# Substitutions in an antibody Fv against a bacterial RidA family protein

How can an antibody grip a surface that water already solvates well? This site on a bacterial RidA family protein spans helices and a loop rich in lysines, carboxylates and other polar groups, with a few aliphatic and aromatic residues among them. Burying a polar group costs it its bonds to water, which a binder must somehow repay.

Target sequence: MSGGIEAQTKQVMENLSDVLREAKTDFDNVIFARVYLVNFQDFDKMNAVYEQYFAKGKLPARTCIGVTGLAVGASVEIDFIVAV

Starting Fv sequence: VH: EVQLLESGGGLVQPGGSLRLSCAASGFTFSYAYMSWVRQAPGKGLEWVSSIFEYSSNTYYADSVKGRFTISRDNSKNTLYLQMNSLRAEDTAVYYCARGPIGFSNSPDSMSVWGQGTTVTVSS VL: QAVLTQPASLSASPGASASLTCTLRSGISVDFYSIYWYQQKPGSPPQYLLRYLSESRKQQGSGVPSRFSGSKDASANAGILLISGLQSEDEADYYCMIYQDGSDVFGGGTKLTVL

Modelled complex:
């Protein structure tokens, strides 16, 4: 909701980081990611922030799609599937 | 123990070619994101090239594009840098490196650098 | 304009603290990038010290003492390496780096002298 796409992506990834920590795991165990963008032209700016949370060159399999809208006016939303 | 050992450096004339090798051990090389980083005498570190686990994903510094080719042979656990059309400004120590893996503090997740191999381009 | 700017040199006394800065150029916000830090002693390869993205996402290199820590100064658009309790063996060159779109981008390095 607040800030541009880079700030929103950071907030989403920090929230996911907290969830992973409470589940006693980390981004290394993410096996699949789904990224939803209201404006697909935001992909490069989203990805520049997103990739900071993974080992270089070790991004999980990912689906990234454009959508017409997200809850509470968000520009981005991200789900993970994690191996346990 | 994770180890990286560079070889293939030497003295070469401008316009010449060299191939650097980096022998890797102590980790699953085929899954690693690998880089070459160089350091000219008295200068700082300069990234040269990187290669992803899937060897079609390669990246180069503008200063070396079209002249250098990074490659890997996963059956030999070896990273290569083919350097063509060498110039005096390519003179440096060339390091092979693996970046840190994730945010884990385990020793297996840490960045590793080789000892470097020296390339001198001089008439 | 360089992507990352570090002061060329810094001096500090044994037992004191050193704060090494790594400033990102205008248009690239420090808030969104991991800042990687490396130490290099003369005649040796670089050694990984630490990486700082946020307080919840940071990594200390293997065997790197806790007196080395990373942070960010958003108002200065800079990554910070803090070395407390300086020891003579901390005298070295220090490089910052960011990962951006397949590339590793290094700063010019800071020579730390411990006197």
């Amino acid at each position: 909701m607040s800030g541009g796409i880079e700030a929103q992506t950071k907030q989403v990834m920090e929230n996911l980081s907290d969830v992973l920590r409470e589940a006693k795991t980390d981004f290394d165990n993410v096996i699949f990611a789904r990224v939803y963008l209201v404006n697909f032209q935001d992909f490069d700016k989203m990805n520049a922030v997103y990739e900071q949370y993974f080992a270089k060159g070790k991004l999980p399999a990912r689906t990234c799609i454009g959508v017409t809208g997200l809850a509470v006016g968000a520009s981005v939303e991200i789900d993970f599937i994690v191996a346990v | 123990e994770v180890q990286l050992l560079e070889s293939g450096g030497g003295l070469v004339q401008p316009g010449g070619s060299l191939r650097l090798s980096c022998a890797a051990s102590g980790f699953t090389f085929s899954y690693a994101y690998m880089s070459w980083v160089r350091q000219a005498p008295g200068k700082g570190l300069e990234w040269v090239s990187s290669i992803f686990e899937y060897s079609s994903n390669t990246y180069y510094a503008d200063s070396v594009k079209g002249r250098f080719t990074i490659s890997r042979d996963n059956s030999k656990n070896t990273l290569y840098l083919q350097m063509n059309s060498l110039r005096a400004e390519d003179t440096a120590v060339y390091y092979c490196a693996r970046g840190p893996i994730g945010f884990s503090n385990s020793p297996d997740s840490m960045s590793v650098w080789g000892q470097g191999t020296t390339v001198t381009v001089s008439s | 304009q360089a992507v990352l700017t570090q002061p060329a040199s810094l001096s500090a006394s044994p037992g004191a603290s050193a704060s090494l800065t790594c400033t990102l150029r205008s248009g690239i916000s420090v808030d969104f990038y991991s800042i990687y830090w490396y130490q290099q002693k003369p005649g040796s390869p670089p050694q990984y010290l630490l990486r700082y993205l946020s307080e919840s996402r940071k990594q200390q290199g293997s065997g790197v003492p806790s007196r080395f820590s990373g942070s960010k100064d958003a108002s200065a658009n800079a990554g910070i390496l803090l070395i407390s309790g300086l020891q003579s063996e901390d005298e070295a060159d220090y490089y910052c780096m960011i990962y951006q779109d397949g590339s590793d981008v290094f700063g010019g390095g800071t020579k730390l002298t411990v006197l």

All structures and outcomes here come from computational prediction, and none has been confirmed by experiment. Binder residues are marked HC (heavy chain) or LC (light chain), and unmarked residues belong to the target. Numbering is sequential along each chain and follows no antibody scheme. Each variant is compared with its parent, the best design up to that point.

## LC Ser54 to Phe

Q: LC Ser54, in CDR-L2, hydrogen-bonds to Glu14 on a target helix. What happens when it becomes phenylalanine?

A: The substitution is predicted to be harmful. The variant cannot be placed reliably on the target, but a likely cost is the loss of the hydroxyl that partnered Glu14.

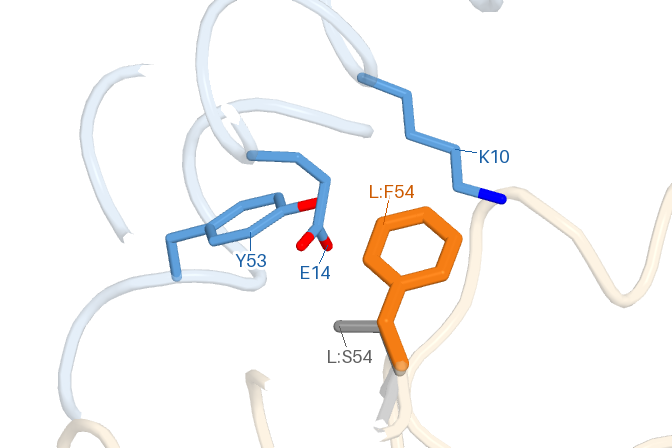
LC Ser54 to Phe, laid onto the parent's pose, with the old side chain gray, the new one orange and target Lys10, Glu14 and Tyr53 blue. These views use one predicted model apiece and draw its polar contacts as dashes; some don't hold up in repeat predictions, and the text doesn't count them.

## LC Asp104 to Glu

Q: In CDR-L3, LC Asp104 forms a salt bridge with Lys56. How does glutamate fare there?

A: It is predicted to be very harmful, and no dependable binding geometry emerges. Since the charge is unchanged, the extra methylene may put the carboxylate out of position.

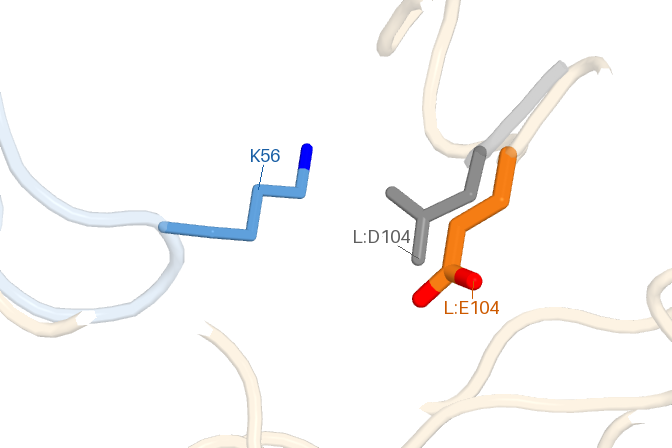
LC Asp104 to Glu, shown with target Lys56.

## LC Phe32 to Leu

Q: LC Phe32, in CDR-L1, rests against Glu6, Ala7, Lys10 and Val49. What does leucine do in its place?

A: The prediction is strongly harmful, with the arrangement of the complex left uncertain. Leucine is also hydrophobic, but its smaller, branched side chain probably cannot cover this patch as a flat ring does.

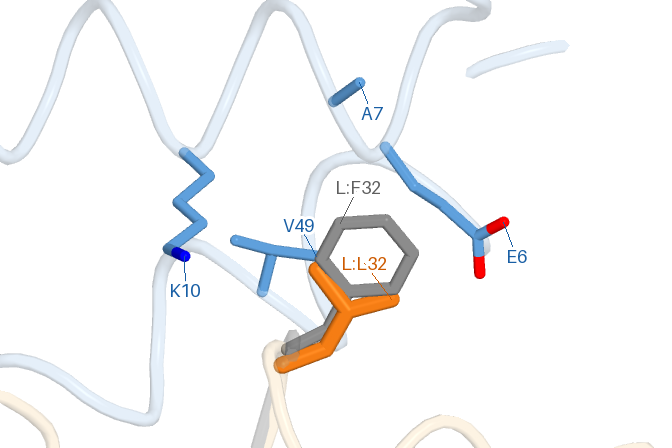
LC Phe32 to Leu, among target Glu6, Ala7, Lys10 and Val49.

## HC Ile101 to Phe and LC Phe32 to Tyr

Q: HC Ile101, in CDR-H3, contacts Ala55, while LC Phe32 covers that helical patch. What if they become phenylalanine and tyrosine, respectively?

A: The pair is predicted to be harmless but brings no gain, so the starting design remains the parent. Both new residues keep the old partners, although LC Arg57 loses a salt bridge to Asp26. Tyrosine presumably fits because it retains the six-membered ring.

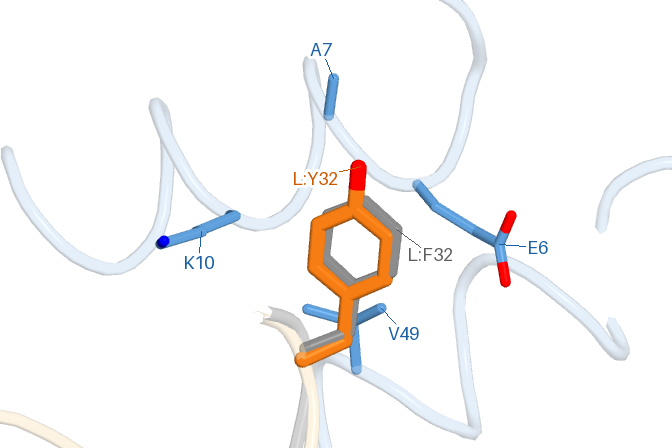
LC Phe32 to Tyr, with target Glu6, Ala7, Lys10 and Val49.

## HC Pro100 to Met

Q: HC Pro100, in CDR-H3, only grazes Ala55 and Lys56. What follows from a change to methionine?

A: This is predicted to be helpful, and the variant becomes the parent. HC Met100 forms a main-chain hydrogen bond with the backbone of Lys56. Proline lacks an amide hydrogen and restricts loop shape, so its removal may matter more than the methionine side chain.

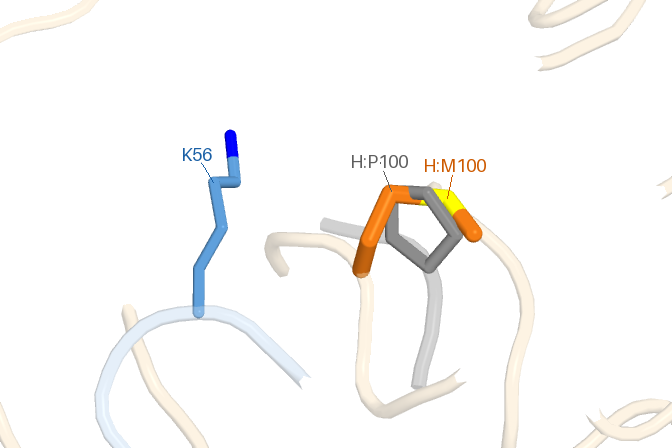
HC Pro100 to Met, beside target Lys56.

## LC Ser34 to Asn

Q: LC Ser34, in CDR-L1, hydrogen-bonds to Gln52 through its own backbone. How does asparagine compare?

A: Asparagine is predicted to be helpful and is carried forward. The backbone bond stays, and the new side chain bonds to both the backbone and side chain of Gln52. An amide can donate and accept hydrogen bonds at once, which likely suits a glutamine partner. Elsewhere, LC Arg51 loses its bond to Gln52, while HC Phe103 gains contacts with Asp28, Phe54 and Ala55.

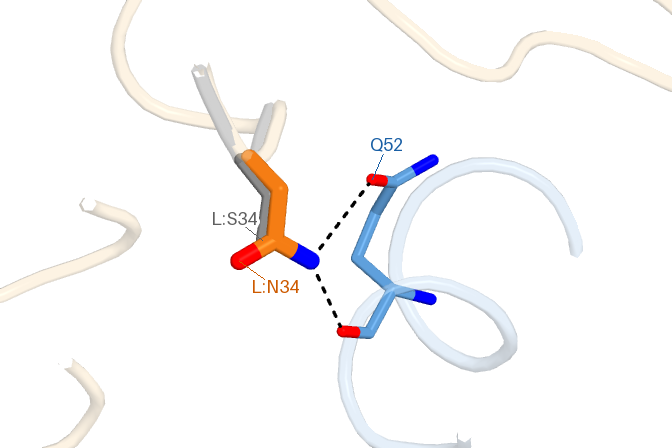
LC Ser34 to Asn, beside target Gln52.

## LC Asn34 to Ile

Q: LC Asn34 now engages Gln52 through both backbone and side chain. What is the effect of isoleucine?

A: The change is predicted to be very harmful. Isoleucine keeps the backbone bond and leans against Gln52, but probably leaves polar groups there unsatisfied. The heavy chain also shifts, losing bonds to Lys58.

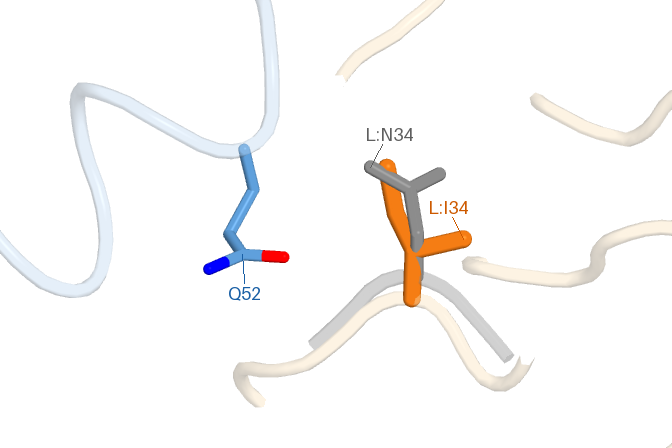
LC Asn34 to Ile, with target Gln52.

## LC Asp31 to Ile and LC Tyr36 to Arg

Q: In CDR-L1, LC Asp31 brushes Lys10 and LC Tyr36 brushes Lys56. What if they become isoleucine and arginine?

A: Together they are predicted to be very harmful, and no trustworthy pose results. Removing an acid near one lysine and adding a positive charge near another could both be unfavorable, but their effects cannot be separated.

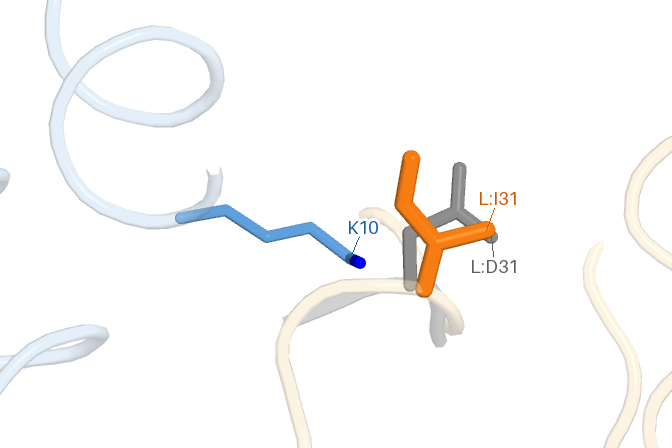
LC Asp31 to Ile, near target Lys10.

## HC Glu53 to Thr and LC Asn34 to Asp

Q: HC Glu53, in CDR-H2, forms a salt bridge with Lys58, and LC Asn34 bonds to Gln52. How do threonine and aspartate fare in their places?

A: The prediction for this variant is strongly harmful. HC Thr53 finds no lasting partner, and LC Asp34 keeps only its backbone bond. Aspartate resembles asparagine in shape but its side chain cannot donate a hydrogen bond, a plausible cost alongside the lost salt bridge.

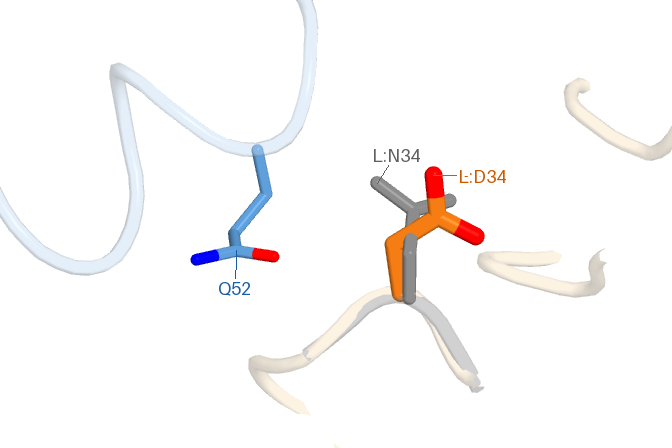
LC Asn34 to Asp, with target Gln52.

## LC Phe32 to Trp

Q: LC Phe32 still contacts Glu6, Ala7, Lys10 and Val49. What happens with tryptophan?

A: Tryptophan is predicted to be harmful. It reaches Glu6 and Val49 but loses Ala7 and Lys10, suggesting that the larger indole cannot settle where a single ring does.

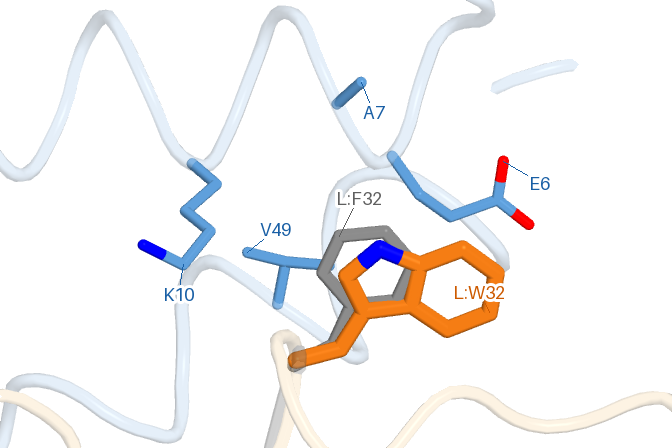
LC Phe32 to Trp, among target Glu6, Ala7, Lys10 and Val49.

## HC Tyr31 to Thr and HC Gly102 to Ser

Q: The backbone of HC Tyr31, in CDR-H1, bonds to Lys58, while HC Gly102, in CDR-H3, skims Asp28 and Ala55. What if they become threonine and serine?

A: The combination is predicted to be helpful, and both substitutions enter the parent. HC Ser102 hydrogen-bonds to Asp28 and HC Phe52 gains contact with Lys56, while HC Thr31 hardly reaches Lys58. The HC Glu53 salt bridge disappears, as do bonds from the CDR-H3 backbone to Asp28. The serine hydroxyl may outweigh these losses, but neither substitution is tested alone.

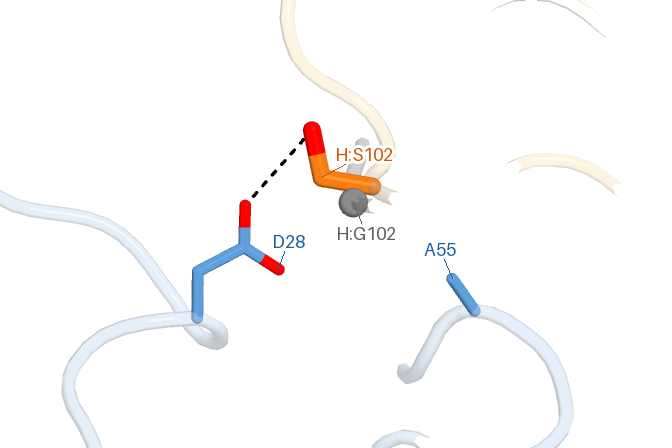
HC Gly102 to Ser, with target Asp28 and Ala55.

## LC Asn34 to His

Q: LC Asn34 bonds to both the backbone and side chain of Gln52. How does histidine compare?

A: It is predicted to be harmful. The bonds involving either backbone survive, but the one between side chains goes, and LC Ser54 and LC Ser56 let go of Glu14. The bulkier imidazole seems to mimic the amide only in part.

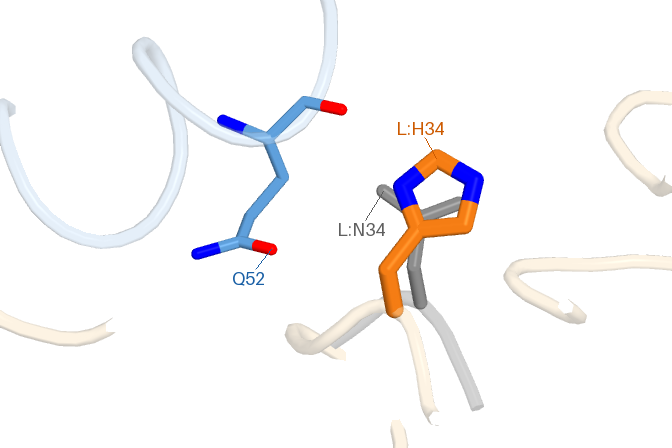
LC Asn34 to His, beside target Gln52.

## HC Phe103 to Ser and LC Leu53 to Asn

Q: HC Phe103, in CDR-H3, lies against Tyr53, Phe54 and Ala55, and LC Leu53, in CDR-L2, against Gln52 and Tyr53. What do serine and asparagine do in their places?

A: This pair is predicted to be harmful. HC Ser103 hydrogen-bonds to Asp28, LC Asn53 makes no persistent contact, and the CDR-L2 serines lose Glu14. The new polar bonds apparently do not repay the lost packing and hydrogen bonds.

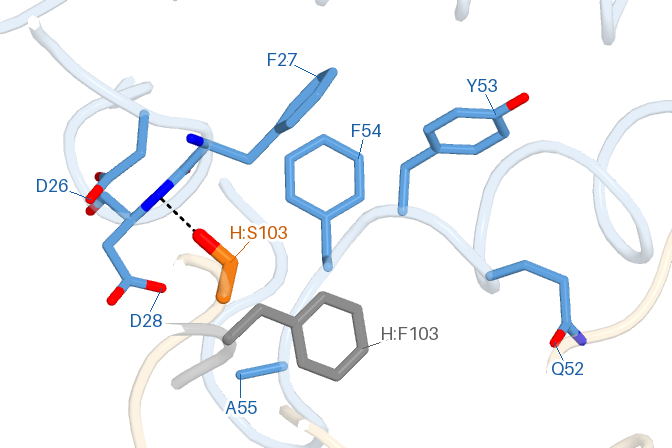
HC Phe103 to Ser, with target residues including Asp28, Tyr53, Phe54 and Ala55.

## LC Leu53 to Thr

Q: What if LC Leu53, which contacts Gln52 and Tyr53, changes on its own to threonine?

A: The predicted effect is harmful. The shorter side chain has no stable contact with the target, and the bond from LC Ser54 to Glu14 is lost, along with one from LC Asn34 to Gln52. Leucine's bulk may help hold these neighbors in position.

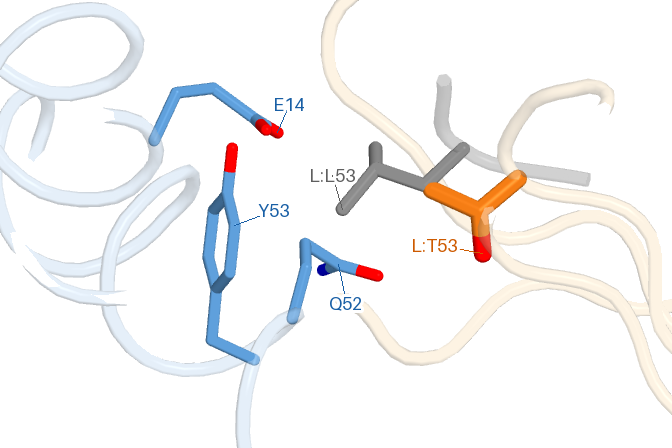
LC Leu53 to Thr, with target Glu14, Gln52 and Tyr53.

## LC Ser54 to Phe and LC Ser56 to Gly

Q: Both of these CDR-L2 serines hydrogen-bond to Glu14. How does the variant with phenylalanine and glycine fare?

A: It is predicted to be harmful. LC Phe54 lies against Glu14, LC Gly56 only grazes Ser17, and LC Arg57 loses its bond to Ser17. As the lone phenylalanine substitution suggested, this carboxylate likely prefers hydroxyl partners to a nonpolar ring.

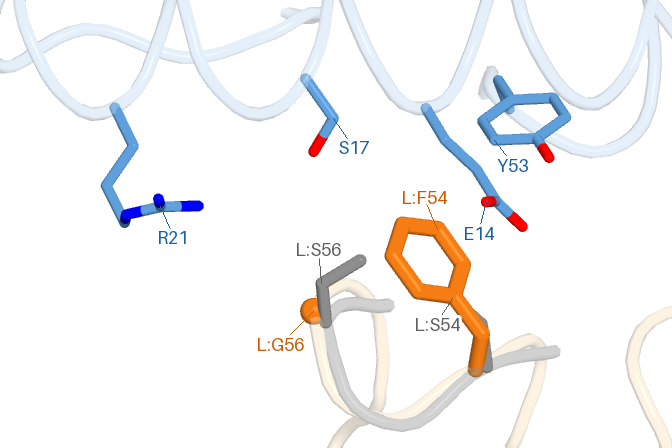
LC Ser54 to Phe and LC Ser56 to Gly, with target Glu14, Ser17, Arg21 and Tyr53.

## HC Ile101 to Glu

Q: In this parent, HC Ile101 has only glancing contact with Ala55 and Lys58. What does glutamate change?

A: The substitution is predicted to be neutral, and the parent is kept. HC Glu101 forms a salt bridge with Lys58, and the backbone of HC Thr31 bonds to the same lysine. These bonds may only just offset the cost of displacing water.

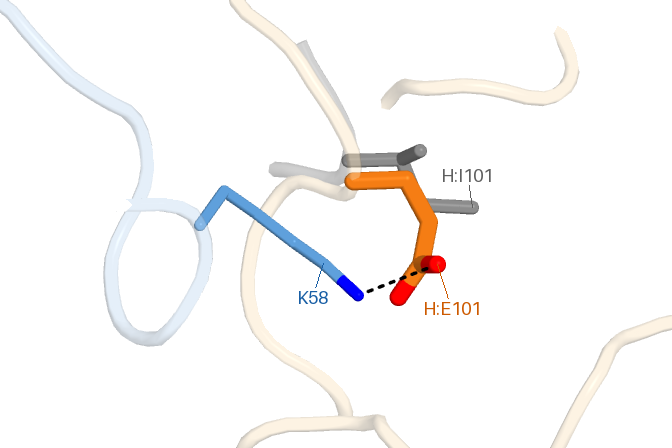
HC Ile101 to Glu, beside target Lys58.

## LC Asp31 to Glu

Q: LC Asp31 scarcely reaches Lys10. What happens when it is lengthened to glutamate?

A: This is predicted to be harmless, without benefit, and is not carried forward. LC Glu31 rests against Lys10 but forms no salt bridge, so the same charge probably plays much the same role.

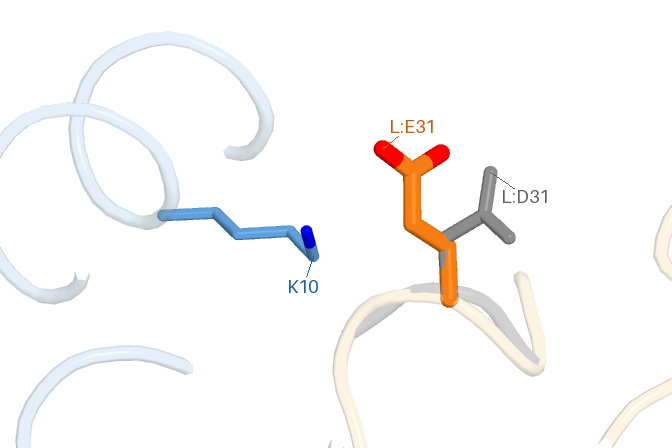
LC Asp31 to Glu, near target Lys10.

## The best design

The top-ranked design carries HC Tyr31 to Thr, HC Pro100 to Met, HC Gly102 to Ser and LC Ser34 to Asn. It is predicted to be far better than the start, and its interface is modelled with confidence.

Final Fv sequence: VH: EVQLLESGGGLVQPGGSLRLSCAASGFTFSTAYMSWVRQAPGKGLEWVSSIFEYSSNTYYADSVKGRFTISRDNSKNTLYLQMNSLRAEDTAVYYCARGMISFSNSPDSMSVWGQGTTVTVSS VL: QAVLTQPASLSASPGASASLTCTLRSGISVDFYNIYWYQQKPGSPPQYLLRYLSESRKQQGSGVPSRFSGSKDASANAGILLISGLQSEDEADYYCMIYQDGSDVFGGGTKLTVL

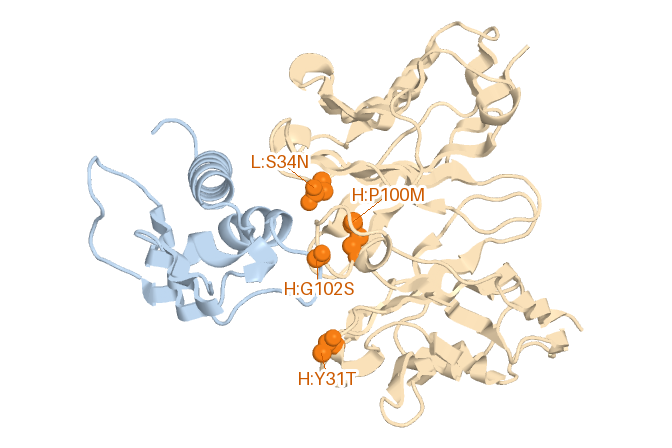
The final complex, with the target pale blue, the binder pale orange and the side chains that differ from the start as orange spheres.

## What this target wants from a binder

Along the helices, the predictions favor a single aromatic ring at LC 32, asparagine at LC 34 to pair with Gln52, and leucine at LC 53 against Gln52 and Tyr53. They also favor small hydroxyl side chains at LC 54 and probably LC 56, facing Glu14.

Around the target loop, they favor the short acid at LC 104 for Lys56, and methionine over proline at HC 100. Serine at HC 102 for Asp28, threonine at HC 31 and an aromatic ring at HC 103 have support only from paired substitutions. HC Tyr33, HC Phe52, LC Arg57 and LC Tyr99 also carry the modelled interface, but are never varied.

The predictions argue against leucine or tryptophan at LC 32, giving up the amide at LC 34, lengthening the acid at LC 104, and trading hydrophobic packing for small polar residues. An added salt bridge to Lys58 brings no predicted gain. Overall, they favor matching each side chain's shape and hydrogen-bonding pattern to its partner, since similar charge or hydrophobicity alone is often not enough.